The target was an SH3 domain-containing protein from Anaerococcus.

Target sequence: MILSSCQKEDDYQPQEITIHENQKEEKSDDSLQIDGLYEVTDDADIYADMDEETAFDKLEKGSFVKIEGESENGFVRVELDGDSFYIKTKYLKEI

Starting minibinder sequence: PSVSPKELKEIIREVVKSLMKKNGGYVDVEEAYRITVSILRQNGAEYPEKVIVILIRRMIRRLAN

Predicted complex (target, then binder):
């Protein structure tokens, strides 16, 4: 399902025509662990949405957050103390 | 908006401090929310409920330690 619903599967073409588009579209779920604990590496804005204009507070360097989703356009949804919001992915490191 | 995120945090700080004083350290988030929204409306501003609630909860934690 997930594989075939995404048409990544080549159930019709096992050798998949390897039409590599420079791999600019690869998912980078390999870089973030969903539900994983990450440390904020520098004081960083937090956002209500994936939008620079929705910044409403900051997390201090050294805060820990749990990843709740995939990174998208440099933003990722995280959870802290029961609240969810967005932070720039570049400020997170796996502990 | 006529109230910046920094000004909103200052408003929330005063609301939470006042409620802590009134209630011996306890803060009812719903009450803090209603007061904050009232102040924002008086200043021609509004913010998503989620943002206000998150900021209230963060302020409670900040002031409780």
């Amino acid at each position: 399902m997930i594989l075939s619903s995404c048409q990544k599967e080549d159930d019709y073409q096992p050798q998949e025509i390897t039409i590599h588009e420079n791999q600019k579209e690869e998912k980078s779920d390999d870089s973030l662990q969903i539900d994983g604990l990450y440390e904020v590496t520098d004081d960083a804005d937090i956002y209500a949405d994936m939008d620079e204009e929705t910044a409403f507070d900051k997390l201090e360097k050294g805060s820990f957050v749990k990843i709740e989703g995939e990174s998208e356009n440099g933003f990722v949804r995280v959870e802290l103390d029961g609240d969810s919001f967005y932070i720039k992915t570049k400020y997170l490191k796996e502990i | 908006p006529s109230v910046s995120p920094k000004e909103l945090k200052e408003i929330i700080r005063e609301v939470v401090k006042s409620l802590m004083k009134k209630n011996g350290g306890y803060v009812d988030v719903e009450e803090a929310y209603r007061i904050t929204v009232s102040i924002l409306r008086q200043n021609g501003a509004e913010y998503p409920e989620k943002v206000i609630v998150i900021l209230i909860r963060r302020m409670i934690r900040r002031l409780a330690n």

All structures and binding effects described here were predicted computationally rather than measured.

## Candidate 1

Predicted binding to the target under V15I+P48W was greatly improved. In a binder loop, P48 had made no stable target contact, whereas W48 packed against target T54. Binder Y47 also gained packing with target A48 and a hydrogen bond to target D49, which formed a salt bridge with binder K50. Position 15 in helix 1 remained outside the interface. The large aromatic side chain therefore seemed the likelier contributor, although neither substitution was tested alone. This variant became the template, the design on which further substitutions were made.

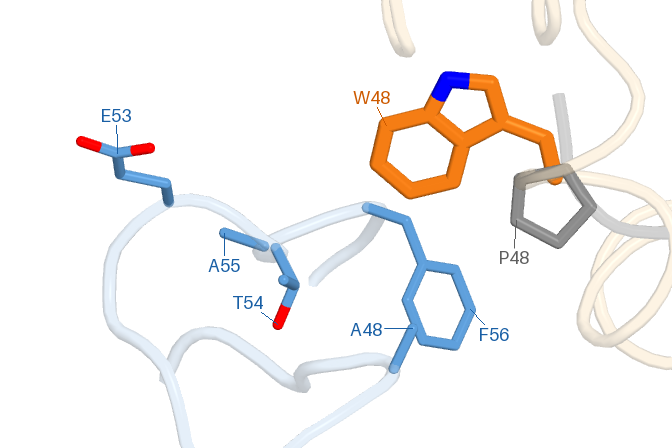
P48W with target A48, E53, T54, A55 and F56, showing the old side chain in gray, the new one in orange and target residues in blue. Dashes in these pictures mark polar contacts in a single prediction; some don't hold up in repeat predictions, and the text doesn't count them.

## Candidate 2

Binding was modelled for P5V+R62L, and the result was a loss relative to the template. In helix 1, V5 rested against target F56 as proline had. In helix 3, the uncharged L62 gave up arginine's salt bridge to target D57. Binder W48 gained packing with target A48, but the Y47 contacts and the salt bridge from K50 to target D49 disappeared. The lost polar interactions may explain the decline, and the template was retained.

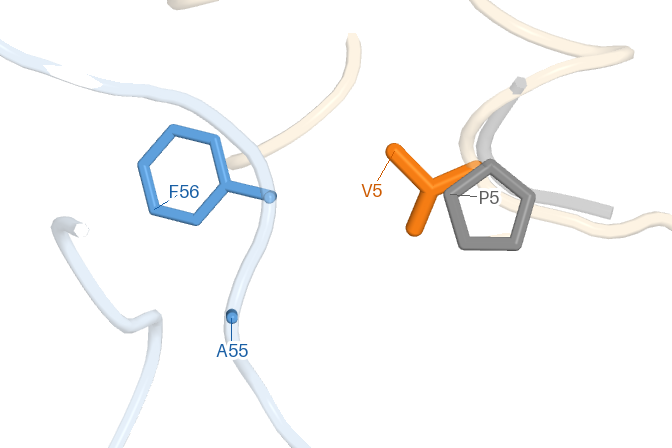
P5V beside target A55 and F56, with the old binder superimposed on the new pose.

## Candidate 3

In the L55E+R58Q+R62K variant, predicted recognition of the target was far poorer. In the template's helix 3, L55 packed against target F56 and D57, both arginines formed salt bridges with D57, and R58 hydrogen-bonded to the backbone of target K58. The variant could not be placed reliably and was discarded. Adding an acid beside D57 while removing a positive charge was probably unfavorable.

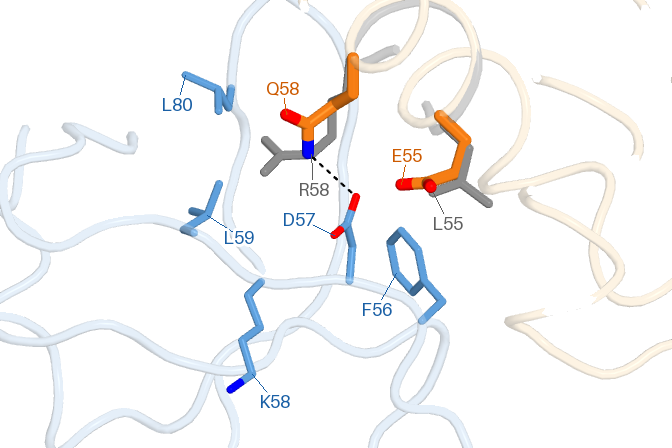
L55E+R58Q with target F56, D57, K58, L59 and L80.

## Candidate 4

The P5V+K22E+R62L variant was predicted to bind the target better and became the template. Binder V5 again met target F56, and L62 lost the salt bridge to target D57. Binder W48 shifted from target T54 to A48 and D49, K50 gained a hydrogen bond to the target A48 backbone, and Y47 lost its contacts.

Only K22E distinguished this variant from candidate 2, so it accounted for the reversal in this background. Neither lysine nor glutamate at this helix 1 position touched the target consistently, leaving the mechanism unexplained.

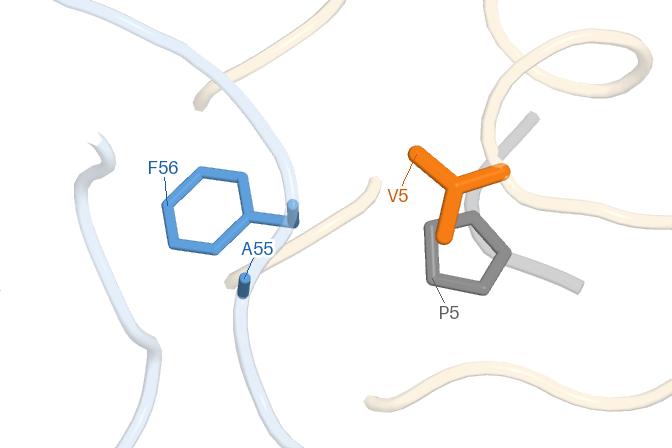
P5V with target A55 and F56.

## Candidate 5

Mutant K9N+K50V+R61T showed sharply diminished binding in the prediction and was not retained. Binder K9 in helix 1 and R61 in helix 3 had formed salt bridges with target D57 and D81, respectively, while K50 had hydrogen-bonded to the target A48 backbone. No dependable complex emerged, plausibly because three positive charges facing an acidic surface were removed together.

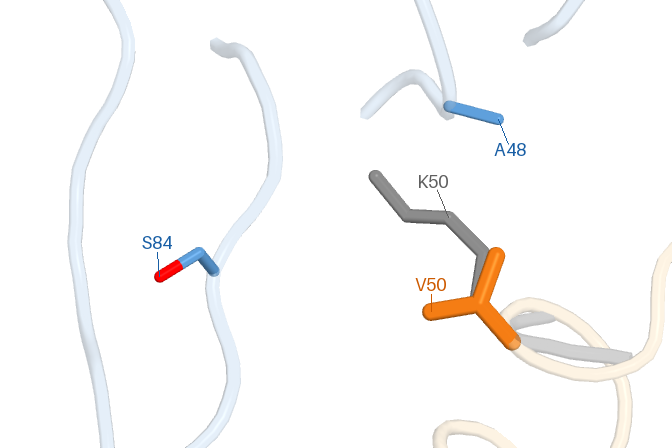
K50V near target A48 and S84, with the variant superimposed on the template's pose.

## Candidate 6

Computed binding under K9F+K50R+R58Y was severely impaired, leaving the template unchanged. Aromatic residues replaced binder K9 and R58, both salt-bridge partners of target D57, and the binding mode became uncertain. Their rings could not supply the charge that this aspartate appeared to favor. K50R preserved charge but may have altered the geometry of the hydrogen bond to the target A48 backbone.

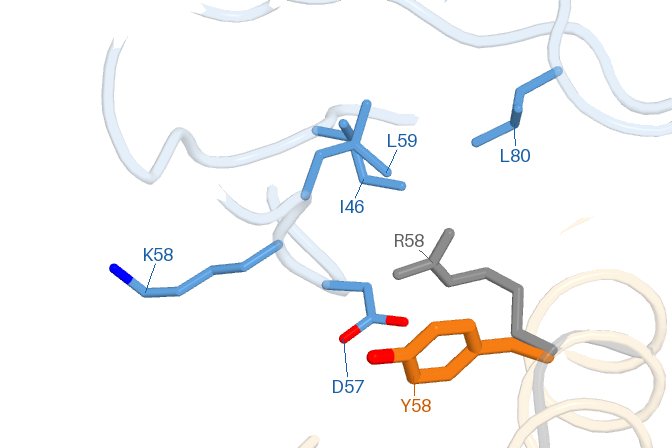
R58Y overlaid on the template's pose, with target I46, D57, K58, L59 and L80.

## Candidate 7

Modelling of K9A+I54D+R58Y indicated a large loss of binding relative to the template, which was kept. Binder I54 in helix 3 had packed against target F56 and D83, so aspartate would put a negative charge beside an aromatic ring and another acid. Both basic partners of target D57 were also removed. Either effect could have contributed, but no reliable structure was obtained.

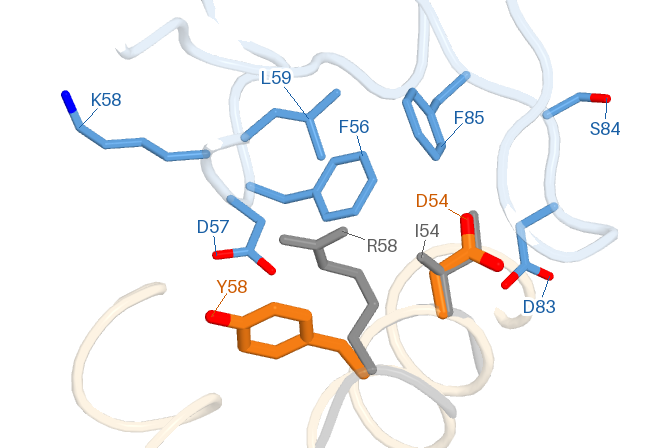
I54D+R58Y overlaid on the template's pose, with target residues including F56, D57, D83 and F85.

## Candidate 8

In the K50R+L55I+R57N variant, modelled recognition was much poorer, and the substitutions were dropped. Binder R57 in helix 3 had packed and formed a salt bridge with target D83 while hydrogen-bonding to the target D81 backbone. The shorter, neutral asparagine probably could not do the same. However, the variant's placement was unresolved, and the conservative changes at K50, facing target A48, and L55, facing target F56 and D57, may also have mattered.

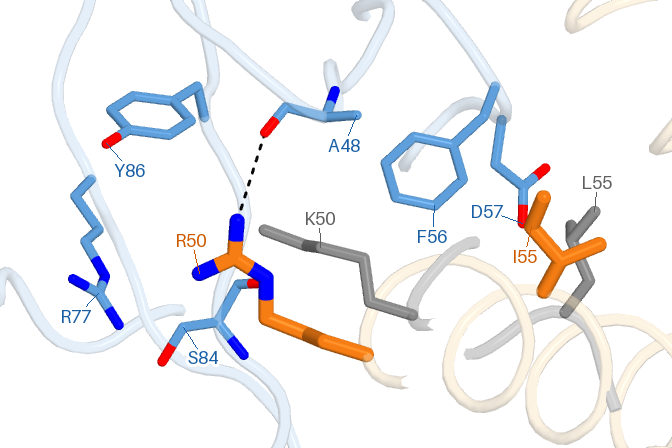
K50R+L55I with target A48, F56, D57, R77, S84 and Y86.

## Candidate 9

The S2P+K17I+W48M variant was predicted to bind better and was adopted as the template. Binder positions 2, in a loop, and 17, in helix 1, had no persistent target contact before or after substitution. W48 had packed against target A48 and D49, whereas the more flexible M48 only grazed A48. The contacts did not explain the gain, although they suggested that tryptophan packing was dispensable in this background.

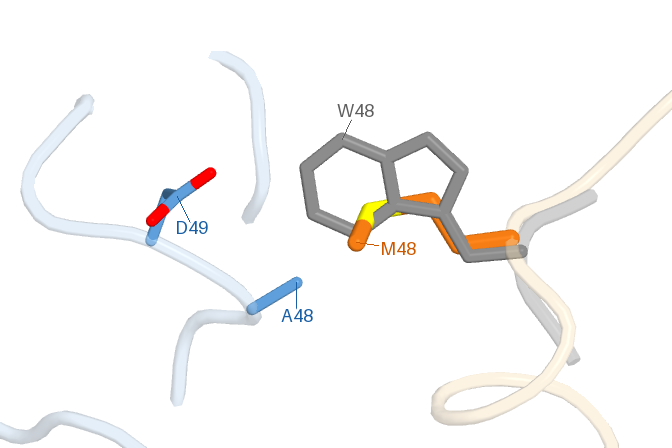
W48M with target A48 and D49.

## Candidate 10

For mutant K50I+L55Y, predicted binding was greatly diminished, and the template stood. Binder K50 had packed against target A48 and hydrogen-bonded to its backbone, a bond that an isoleucine side chain cannot make. Tyrosine may also have been too bulky for the space L55 occupied against target F56 and D57. The modelling gave no trustworthy arrangement in which to check either idea.

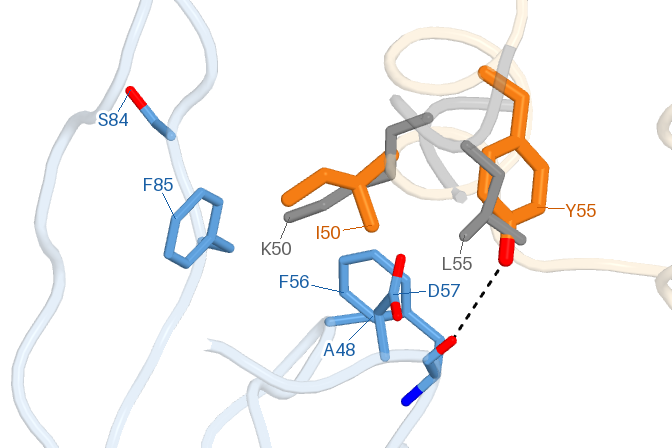
K50I+L55Y with target A48, F56, D57, S84 and F85.

## Candidate 11

Under R57E+R58N, binding was predicted to be strongly impaired, and the pair was not carried forward. These adjacent binder arginines had formed salt bridges with target D83 and D57 and hydrogen bonds with the target backbone at D81 and K58. The variant had no well-defined binding mode. Reversing one charge and removing the other probably replaced local attraction with repulsion.

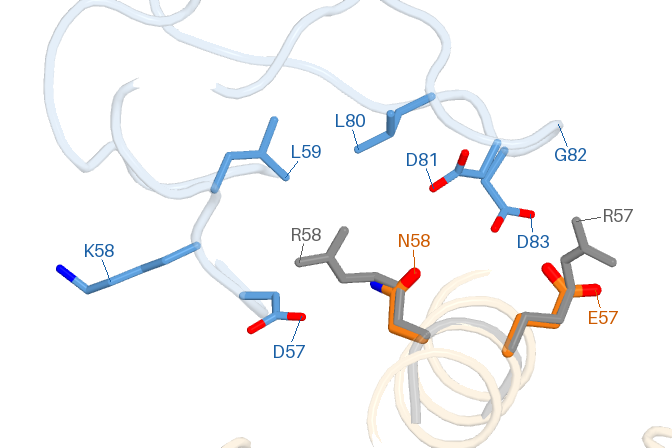
R57E+R58N overlaid on the template's pose, with target residues including D57, K58, D81 and D83.

## Candidate 12

Binding was computed for K50L+I54E, and the result was a large loss, so the template was retained. Leucine removed the binder amine that had faced the target A48 backbone, and glutamate replaced the isoleucine lying against target F56 and D83. No reliable complex was found. As in candidate 7, an acid at position 54 appeared poorly suited to these neighbors, although its effect was not isolated.

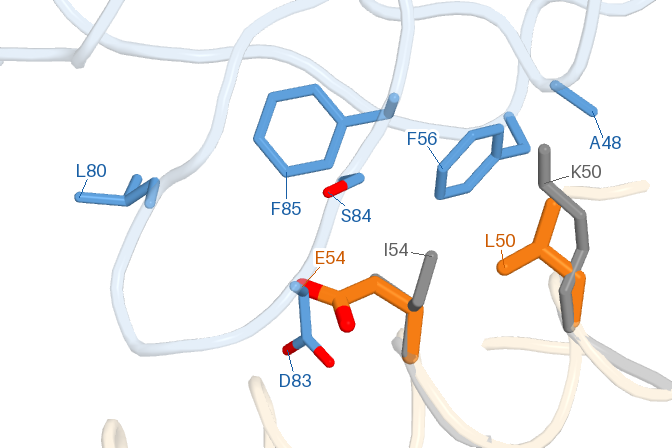
K50L+I54E overlaid on the template's pose, with target residues including A48, F56, D83 and F85.

## Candidate 13

In the K9M+L55F+R58K variant, predicted recognition was far weaker than in the template, which remained in place. All three original binder residues had contacted target D57, and L55 had also touched target F56. Methionine removed a charge, phenylalanine added bulk, and lysine offered fewer hydrogen-bond donors than arginine. Together these may have disrupted the fit around D57, though the new contacts could not be assigned.

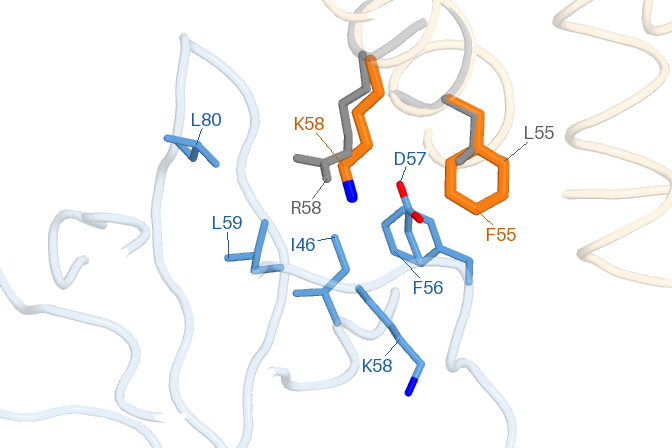
L55F+R58K overlaid on the template's pose, with target residues including F56, D57, K58 and L59.

## Candidate 14

The L55E+R61L variant was expected to bind much worse and was set aside. Glutamate replaced the binder leucine packed against target F56 and D57, while R61L removed the salt-bridge partner of target D81. The binder could not be positioned with confidence, consistent with repulsion near one aspartate and lost attraction to the other.

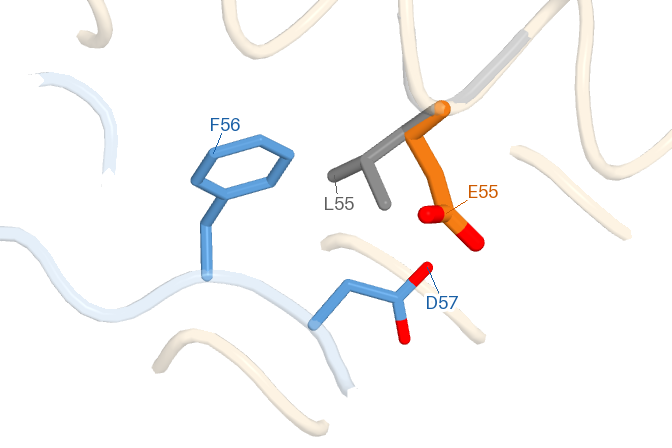
L55E overlaid on the template's pose, beside target F56 and D57.

## Candidate 15

Mutant K50R+R57L had greatly reduced predicted binding and was not adopted. Leucine might preserve some of binder R57's packing against target D83, but not its salt bridge or its hydrogen bond to the target D81 backbone. No convincing pose emerged. K50R, opposite target A48, again accompanied the loss of an interface arginine, so its own effect remained unknown.

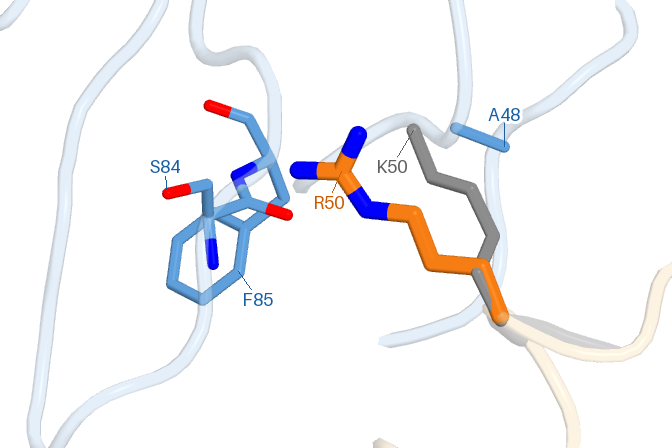
K50R overlaid on the template's pose, with target A48, S84 and F85.

## Candidate 16

Modelled binding under K9E+V51Y+R61Y was severely impaired, and the template was kept. Binder K9 and R61 had paired with target D57 and D81, while V51 in helix 3 had packed against target F56. The variant's orientation was uncertain. Charge reversal near D57, charge loss near D81 and crowding at F56 were all plausible contributors.

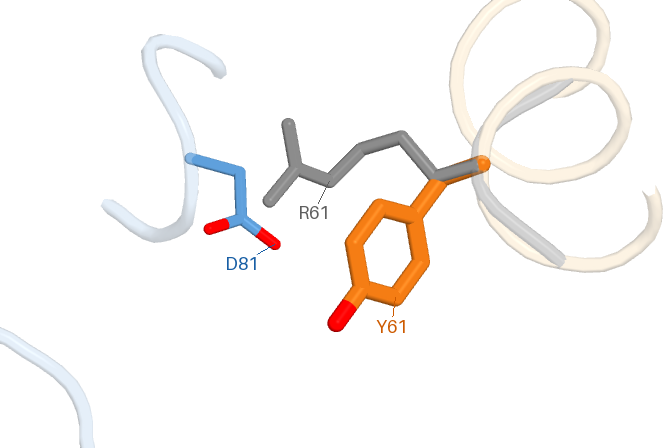
R61Y overlaid on the template's pose, beside target D81.

## Final design and target preferences

Candidate 9 was the best design overall, carrying S2P+P5V+V15I+K17I+K22E+P48M+R62L relative to the start. It was predicted to bind far better than the starting minibinder, and its interface was modelled with confidence.

Final sequence: PPVSVKELKEIIREIVISLMKENGGYVDVEEAYRITVSILRQNGAEYMEKVIVILIRRMIRLLAN

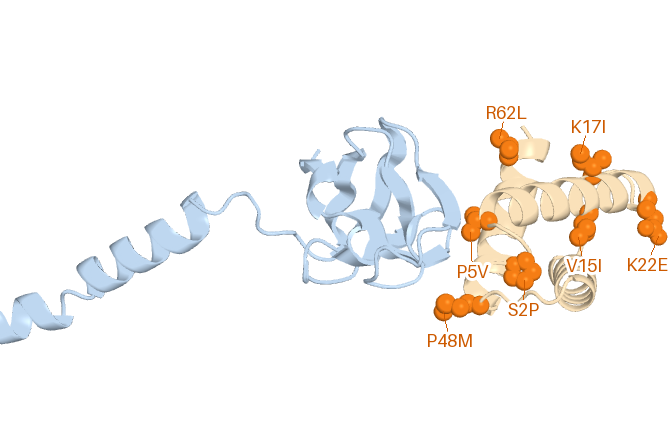
The final complex, with the target in pale blue, the binder in pale orange and side chains differing from the start as orange spheres.

The predictions favored a compact hydrophobic patch bordered by positive charges, mostly on binder helix 3. Aliphatic side chains at V5, V51, I54 and L55 covered target F56. Long, basic side chains met the surrounding aspartates, with binder K9 and R58 pairing with target D57, R57 with target D83, and R61 with target D81. Binder K50, R57 and R58 also hydrogen-bonded to the target backbone at A48, D81 and K58, respectively.

Predicted gains came from variants that altered peripheral or noncontacting residues, whereas every variant that changed binder position 9, 50, 51, 54, 55, 57, 58 or 61 fared far worse. Because those substitutions came in groups, the need for each residue was inferred rather than isolated. On balance, the predictions favored preserving this set and avoiding acids at 9, 54, 55 and 57, bulky aromatics at 51 and 55, and neutral replacements for its lysines and arginines.